# Reading the interface of a minibinder for an Arc family protein

The starting design was a helical minibinder of 88 residues, modelled with its first and third helices lying against a helical surface of its target, an Arc family DNA-binding protein from Xanthomonas axonopodis. All structures here were generated by computer, and their binding effects were predicted, not measured.

Target sequence: MARNDPQVNIRLPASLKTGLDEAAEKAGRSLTAEIVYRLEQSLAGQAGVPMQVDPQRVVHDAYRAAAEMAEMLERYQAENKARLAKIKPRSEEATVLRAQVERGDEALQHYQLDRQRLFTLLGEIAIEKARGADPDGKWIKRRARELELGLFELI

Starting binder: MIELEEEFLEAFERFLQSVSKPLLEKEKFLKAIEKLMQRGFEVMQIMSSDDSSGGSDESKEIKKMERLEDALDELAEDIKEVKKLIKQ

In silico complex, binder last:
């Protein structure tokens, strides 16, 4: 909390405080920061977007993001490789572009791998739902970690 | 292509709804449908790939078709395995 911010004193039902304490701990922030975060989300939320995040939708959105990044980068790399074929091989421009292509291929590989891992996770979620379960955030985060989806630790 | 992958997932979900609950608890069946899903993803990636490395277009297209044919053959085998497990 900033020293110039106004102070508000409120009473919270014990169960709500406990839930906020647990959420704050999981997020690695103070109780005050958790409350402010949730209030900011509520106030900034377009059309009062639900405060509760659907973890299964988060997986799908992450999959689409990874897939879109991979497709955009694939097109970008194709353009760079085509341009590389048209310039003098020993030029400084070719040397720089070749390095860019190498780094881009590495990035593309990472996004395609994450895309595949997220696709697998979506399929596993579908299987669990067919078995009568409803995978929650803890289940999904554990599976994401086991699939080596590092990005999910930030969500 | 993202739309195709999502349509595949929707079809996969519909298929799973048709499968008996006891079968969904069997490890062998779960591994078989996981493999099927992974193969479907591989096929879709090959179909959408643009192998624009600047080589002969005809040679690149032949290589792509060979990869696709191989992946489709493997997908067909995966489907056969799933069908066998359903009938047991």
């Amino acid at each position: 909390m900033a020293r110039n911010d106004p102070q508000v004193n409120i009473r919270l039902p014990a169960s709500l405080k406990t839930g906020l304490d647990e959420a704050a701990e999981k997020a690695g922030r103070s109780l005050t920061a958790e409350i402010v975060y949730r209030l900011e989300q509520s106030l900034a939320g377009q059309a009062g977007v639900p405060m509760q995040v659907d973890p299964q939708r988060v997986v799908h959105d992450a999959y689409r993001a990874a897939a879109e990044m991979a497709e955009m980068l694939e097109r970008y790399q194709a353009e760079n490789k085509a341009r590389l074929a048209k310039i003098k091989p020993r030029s400084e421009e070719a040397t720089v572009l070749r390095a860019q292509v190498e780094r881009g291929d590495e990035a593309l590989q990472h996004y395609q791998l994450d895309r595949q891992r997220l696709f697998t996770l979506l399929g596993e979620i579908a299987i669990e739902k067919a078995r009568g379960a409803d995978p929650d955030g803890k289940w999904i985060k554990r599976r994401a970690r086991e699939l080596e989806l590092g990005l999910f630790e930030l969500i | 292509m993202i739309e195709l992958e999502e349509e595949f997932l929707e079809a996969f979900e519909r298929f799973l709804q048709s499968v008996s609950k006891p079968l969904l608890e069997k490890e062998k069946f779960l591994k078989a449908i996981e493999k099927l899903m992974q193969r479907g993803f591989e096929v879709m990636q090959i179909m959408s790939s643009d192998d624009s490395s600047g080589g002969s277009d005809e040679s690149k297209e032949i290589k792509k078709m060979e990869r696709l044919e191989d992946a489709l053959d493997e997908l067909a085998e995966d489907i056969k395995e799933v069908k066998k497990l359903i009938k047991q």

At one end of the interface, binder I2 rested against target R64, A67, E68 and E71, while binder E5 and E6 formed salt bridges with target R115 and R64, respectively. In the middle, binder F8, L9, F41 and M44 gathered around target F119. Farther along, binder F12, L16 and I33 met target I127, and the binder's second helix reached target A130 and R131.

At each step, a script made replacements in the incumbent, the best design so far.

## The edge at R131 and the aromatic contacts

Step 1 was E25Q+E77A, following which the binder was predicted to bind more strongly. Binder E25 had only grazed target R131, whereas glutamine formed a hydrogen bond with it. Position 77, in the binder's fourth helix, had no lasting contact before or after. The new bond was a plausible source of the gain, although the replacements were not tested separately. Both were carried forward.

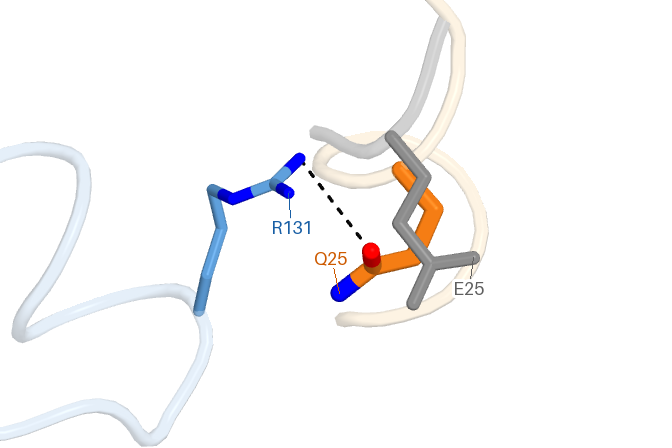
E25Q beside target R131, with the old side chain in gray, the new one in orange and the target in blue. In every panel, a dashed line is a polar contact in that particular model; a bond that most other predictions lack is treated as absent in the text.

Step 2 indicated that if F12N+F41L were made, binding would probably be severely compromised. Binder F12 had leaned on target I127, and F41 on target R115, Q116 and F119. The variant could not be placed reliably. Trading these broad rings for a small polar amide and a smaller hydrocarbon probably removed too much nonpolar surface.

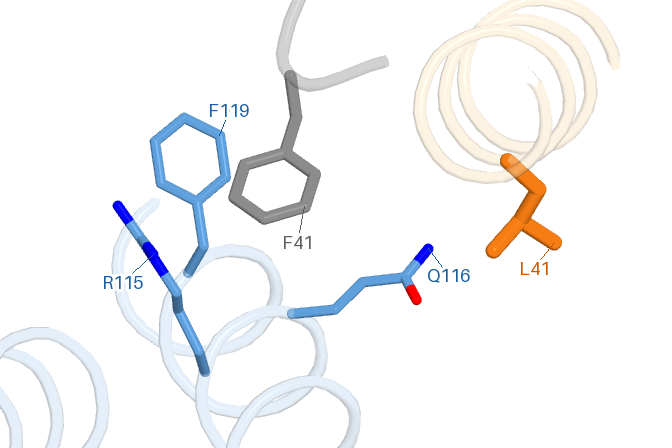
F41L laid onto the earlier pose, with target R115, Q116 and F119.

## The N-terminal tip and the third helix

Step 3 produced variant I2N+L30D, and predicted affinity fell far below the incumbent's. Binder I2 had covered target A67, E68 and E71, while L30 lay against target R131. No dependable bound arrangement emerged. Aspartate might seem a natural partner for arginine, but charged side chains also have hydrocarbon stems, which the original nonpolar residues may have suited better.

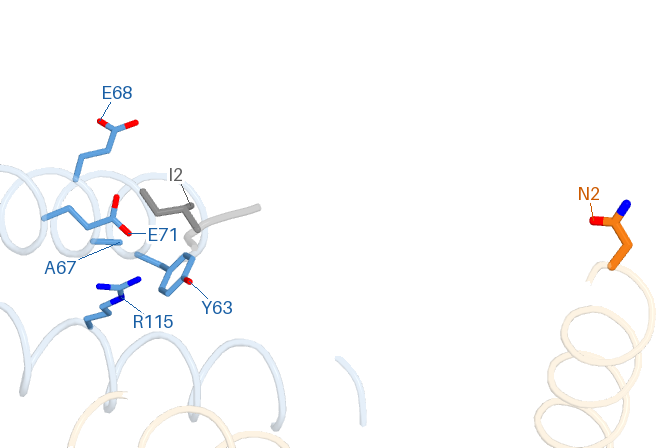
I2N laid onto the earlier pose, with target Y63, A67, E68, E71 and R115.

Following M1S+M37V in step 4, the binder was expected to bind more strongly. Binder position 1 only brushed target E71 and R115 in either form. Binder M37 had contacted target T120 and G123, whereas valine met F119. A compact hydrophobic group may have fitted well against that ring, though the credit could not be divided. Both replacements joined the incumbent.

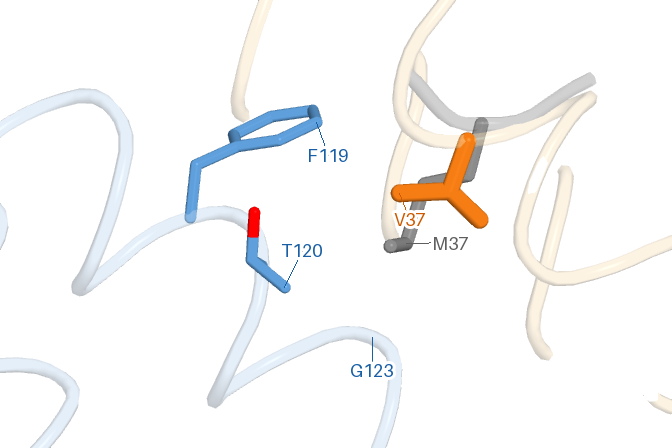
M37V with target F119, T120 and G123.

Step 5 suggested that with I2V+F41W, binding would probably be about the same. The shorter valine made only glancing contact with target Y63, A67, E71 and R115, while tryptophan kept the partners of binder F41: target R115, Q116 and F119. Either both conservative changes were tolerated or their effects cancelled. Neither was kept.

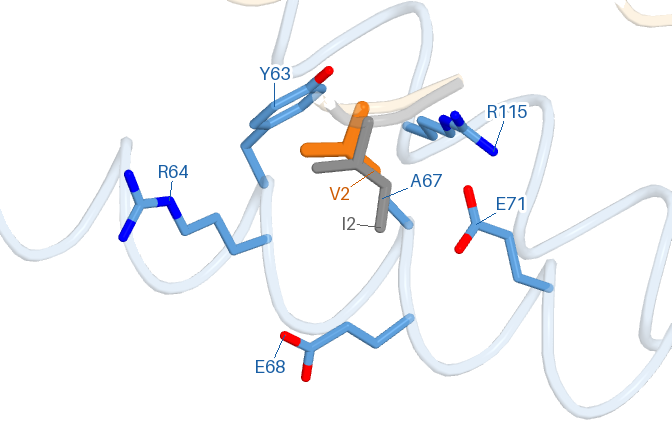
I2V with target Y63, R64, A67, E68, E71 and R115.

## The target helix from F119 to I127

Step 6 gave variant L9F+E34P, with computed affinity sharply decreased. Binder L9 had sat against target F119 and L122; phenylalanine instead met L122, G123 and A126. Proline at binder position 34 made closer contact with target I127 than glutamate had, but proline lacks the backbone hydrogen that holds a helix together. A strained third helix, the lost F119 contact or both could have been responsible.

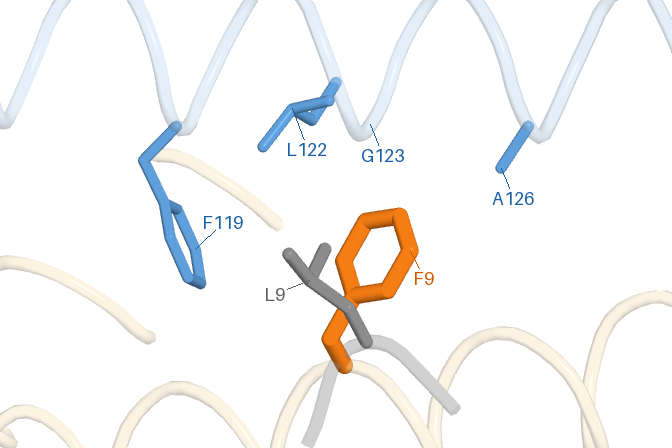
L9F with target F119, L122, G123 and A126.

After I33A+L85E in step 7, the binder was predicted to bind far more weakly. Alanine scarcely reached target I127, which binder I33 had covered. Binder V37 gained contact with target G123, but binder E34 came close to the similarly negative target E124. Position 85 had no steady contact either way, although a charge there might have unsettled the binder's own fold.

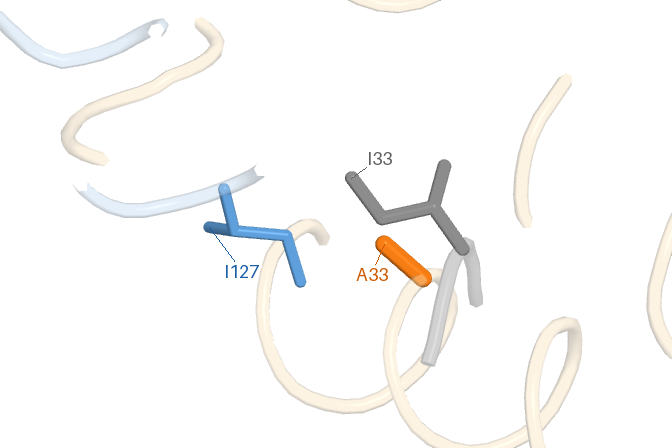
I33A with target I127.

Step 8 showed that if E34M alone were made, binding would probably improve. Binder E34 had merely skimmed target I127. Methionine stretched across target T120, E124 and I127, and binder Q45 gained a hydrogen bond to target Q112. The likely explanation was that a flexible, neutral side chain added contact while removing a negative charge near E124. E34M was carried forward.

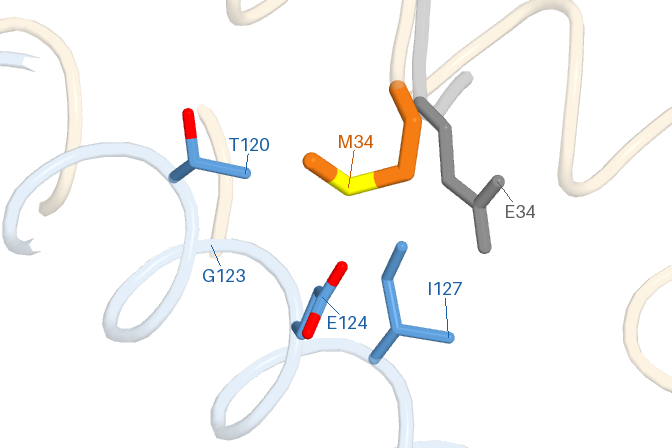
E34M with target T120, G123, E124 and I127.

Step 9 brought variant Q38N+D78E, whose predicted affinity roughly matched the incumbent's. Asparagine turned binder Q38's faint contact with target T120 into a hydrogen bond, while position 78 stayed out of the interface. The bond may have done little more than replace one with water. The incumbent stayed.

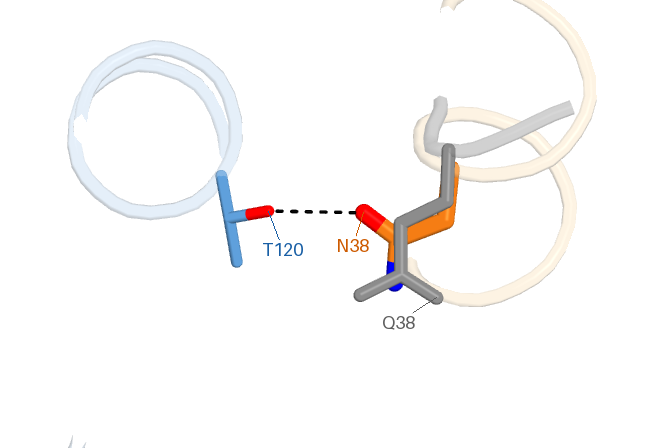
Q38N with target T120.

## Around binder F41 and the first helix

Following F15Y+F41Y in step 10, modelled binding was much weaker. The binder shifted on the target, and Y41 held none of F41's contacts. Binder E6 and Q45 lost their hydrogen bonds to target H60 and Q112, and binder M34 left target T120. Position 15 had no stable target contact in either form, so the contacts did not reveal which added hydroxyl prompted the move.

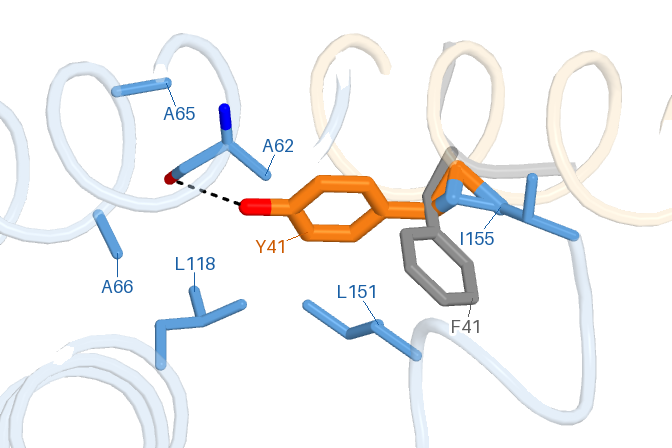
F41Y with the old binder laid onto the new pose, showing target A62, A65, A66, L118, L151 and I155.

Step 11 indicated that with L16H+Q45F, binding would probably be badly compromised. Binder L16 had nestled among target A126, I127 and A130, and Q45 had bonded to target Q112. The variant's placement was uncertain. Polar histidine seemed a poor match for that nonpolar patch, and phenylalanine could not supply glutamine's hydrogen bond.

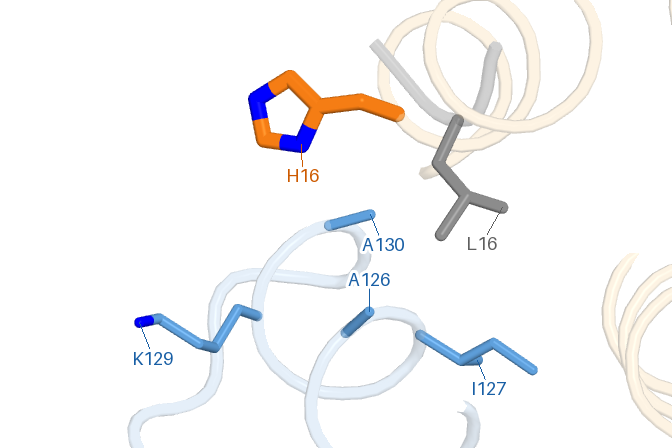
L16H laid onto the earlier pose, with target A126, I127, K129 and A130.

Step 12 isolated variant F41Y, and computed affinity was about level with the incumbent's. Tyrosine retained contact with target R115, Q116 and F119, though binder Q45 lost its bond to target Q112. This pointed to F15Y, alone or in combination, as the trouble in step 10, perhaps through disturbed packing inside the binder. F41Y was not adopted.

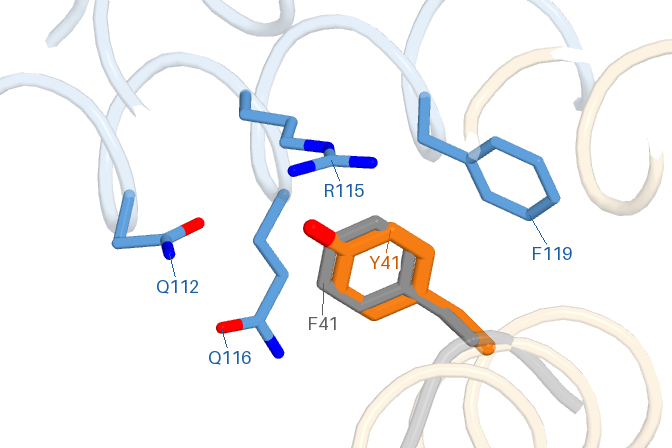
F41Y with target Q112, R115, Q116 and F119.

After F41Y+K83E in step 13, the binder was predicted to bind about as strongly as before. Binder Y41 lay against target Q116 and F119, and the bond from binder Q45 to target Q112 again disappeared, suggesting it was dispensable. The charge reversal at binder position 83, outside the interface, had no evident effect. The incumbent was unchanged.

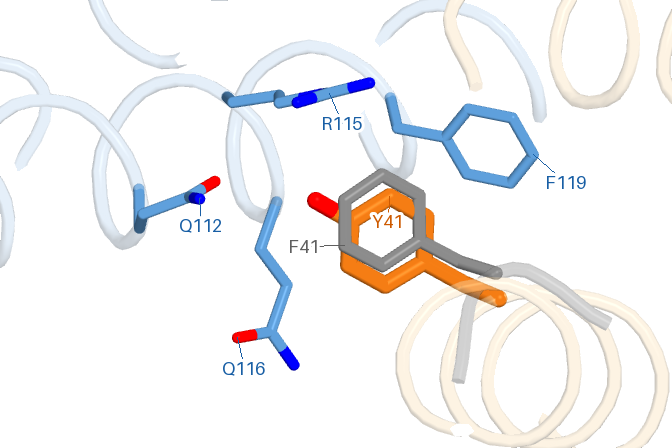
F41Y shown among target Q112, R115, Q116 and F119.

Step 14 suggested that if F12L+L16Q were made, binding would probably suffer greatly. Binder F12 and L16 had together covered target G123, A126, I127 and A130, and the variant found no convincing position. Glycine and alanine leave room on a helix for a partner's large side chains, which a smaller leucine and a polar glutamine may have filled poorly.

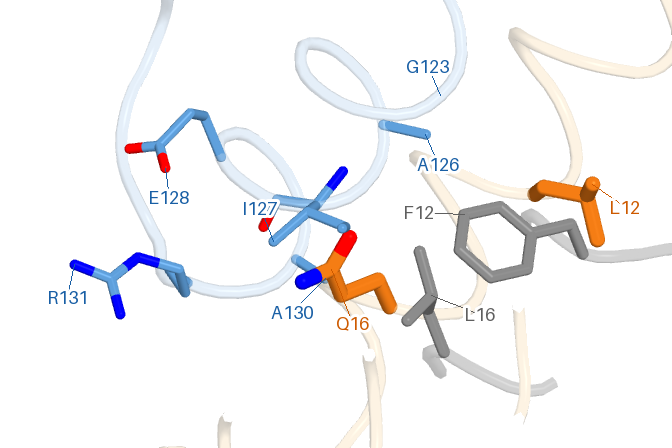
F12L+L16Q laid onto the earlier pose, with target G123, A126, I127, E128, A130 and R131.

Step 15 gave variant I2Y+F8M, and predicted affinity dropped steeply. Tyrosine kept binder I2's partners, added target Y63 and R64, and made a hydrogen bond to target E68 and a backbone one with E71. However, binder M8 hardly reached target F119, and binder M44 lost contact with it too. Extra contacts at the edge apparently could not make up for a loosened centre, although tyrosine's bulk might itself have contributed.

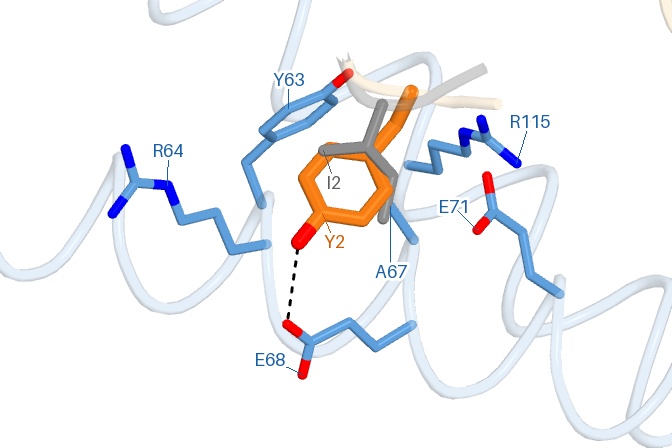
I2Y with target Y63, R64, A67, E68, E71 and R115.

## The whole interface

The best design carried M1S+E25Q+E34M+M37V+E77A. It was predicted to bind far better than the start, with a confidently modelled interface.

Final binder: SIELEEEFLEAFERFLQSVSKPLLQKEKFLKAIMKLVQRGFEVMQIMSSDDSSGGSDESKEIKKMERLEDALDELAADIKEVKKLIKQ

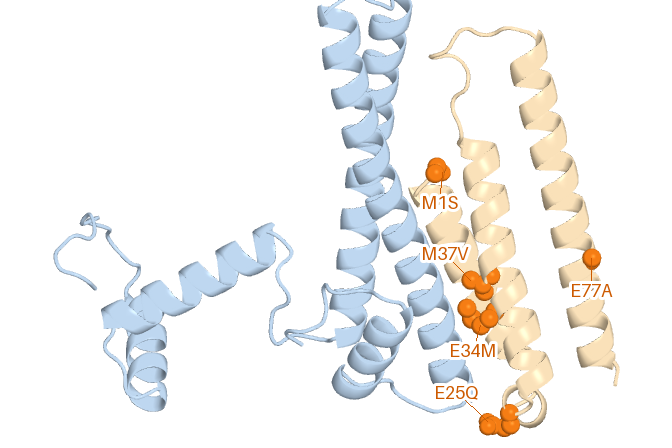
The final complex, with the target in pale blue, the binder in pale orange and the side chains that differ from the start as orange spheres.

The predictions favored hydrophobic cover along the target helix from F119 to A130. Binder F8, L9, V37, F41 and M44 surrounded target F119, with position 41 also accepting other aromatic rings. Binder F12, L16 and I33 supplied large nonpolar side chains around target I127, and methionine was preferred to glutamate at binder position 34, beside target E124.

At the edges, the favored design kept aliphatic residues at binder positions 2 and 30, acidic E5 and E6 opposite target arginines, and Q25 bonded to target R131. Most losses came from paired replacements, so individual blame remained uncertain. Taken together, the predictions argued against shrinking the side chains around target I127 or making them polar, loosening the cluster on target F119, putting proline in the third helix, and assuming that a hydrophobic residue outside the interface was free to change.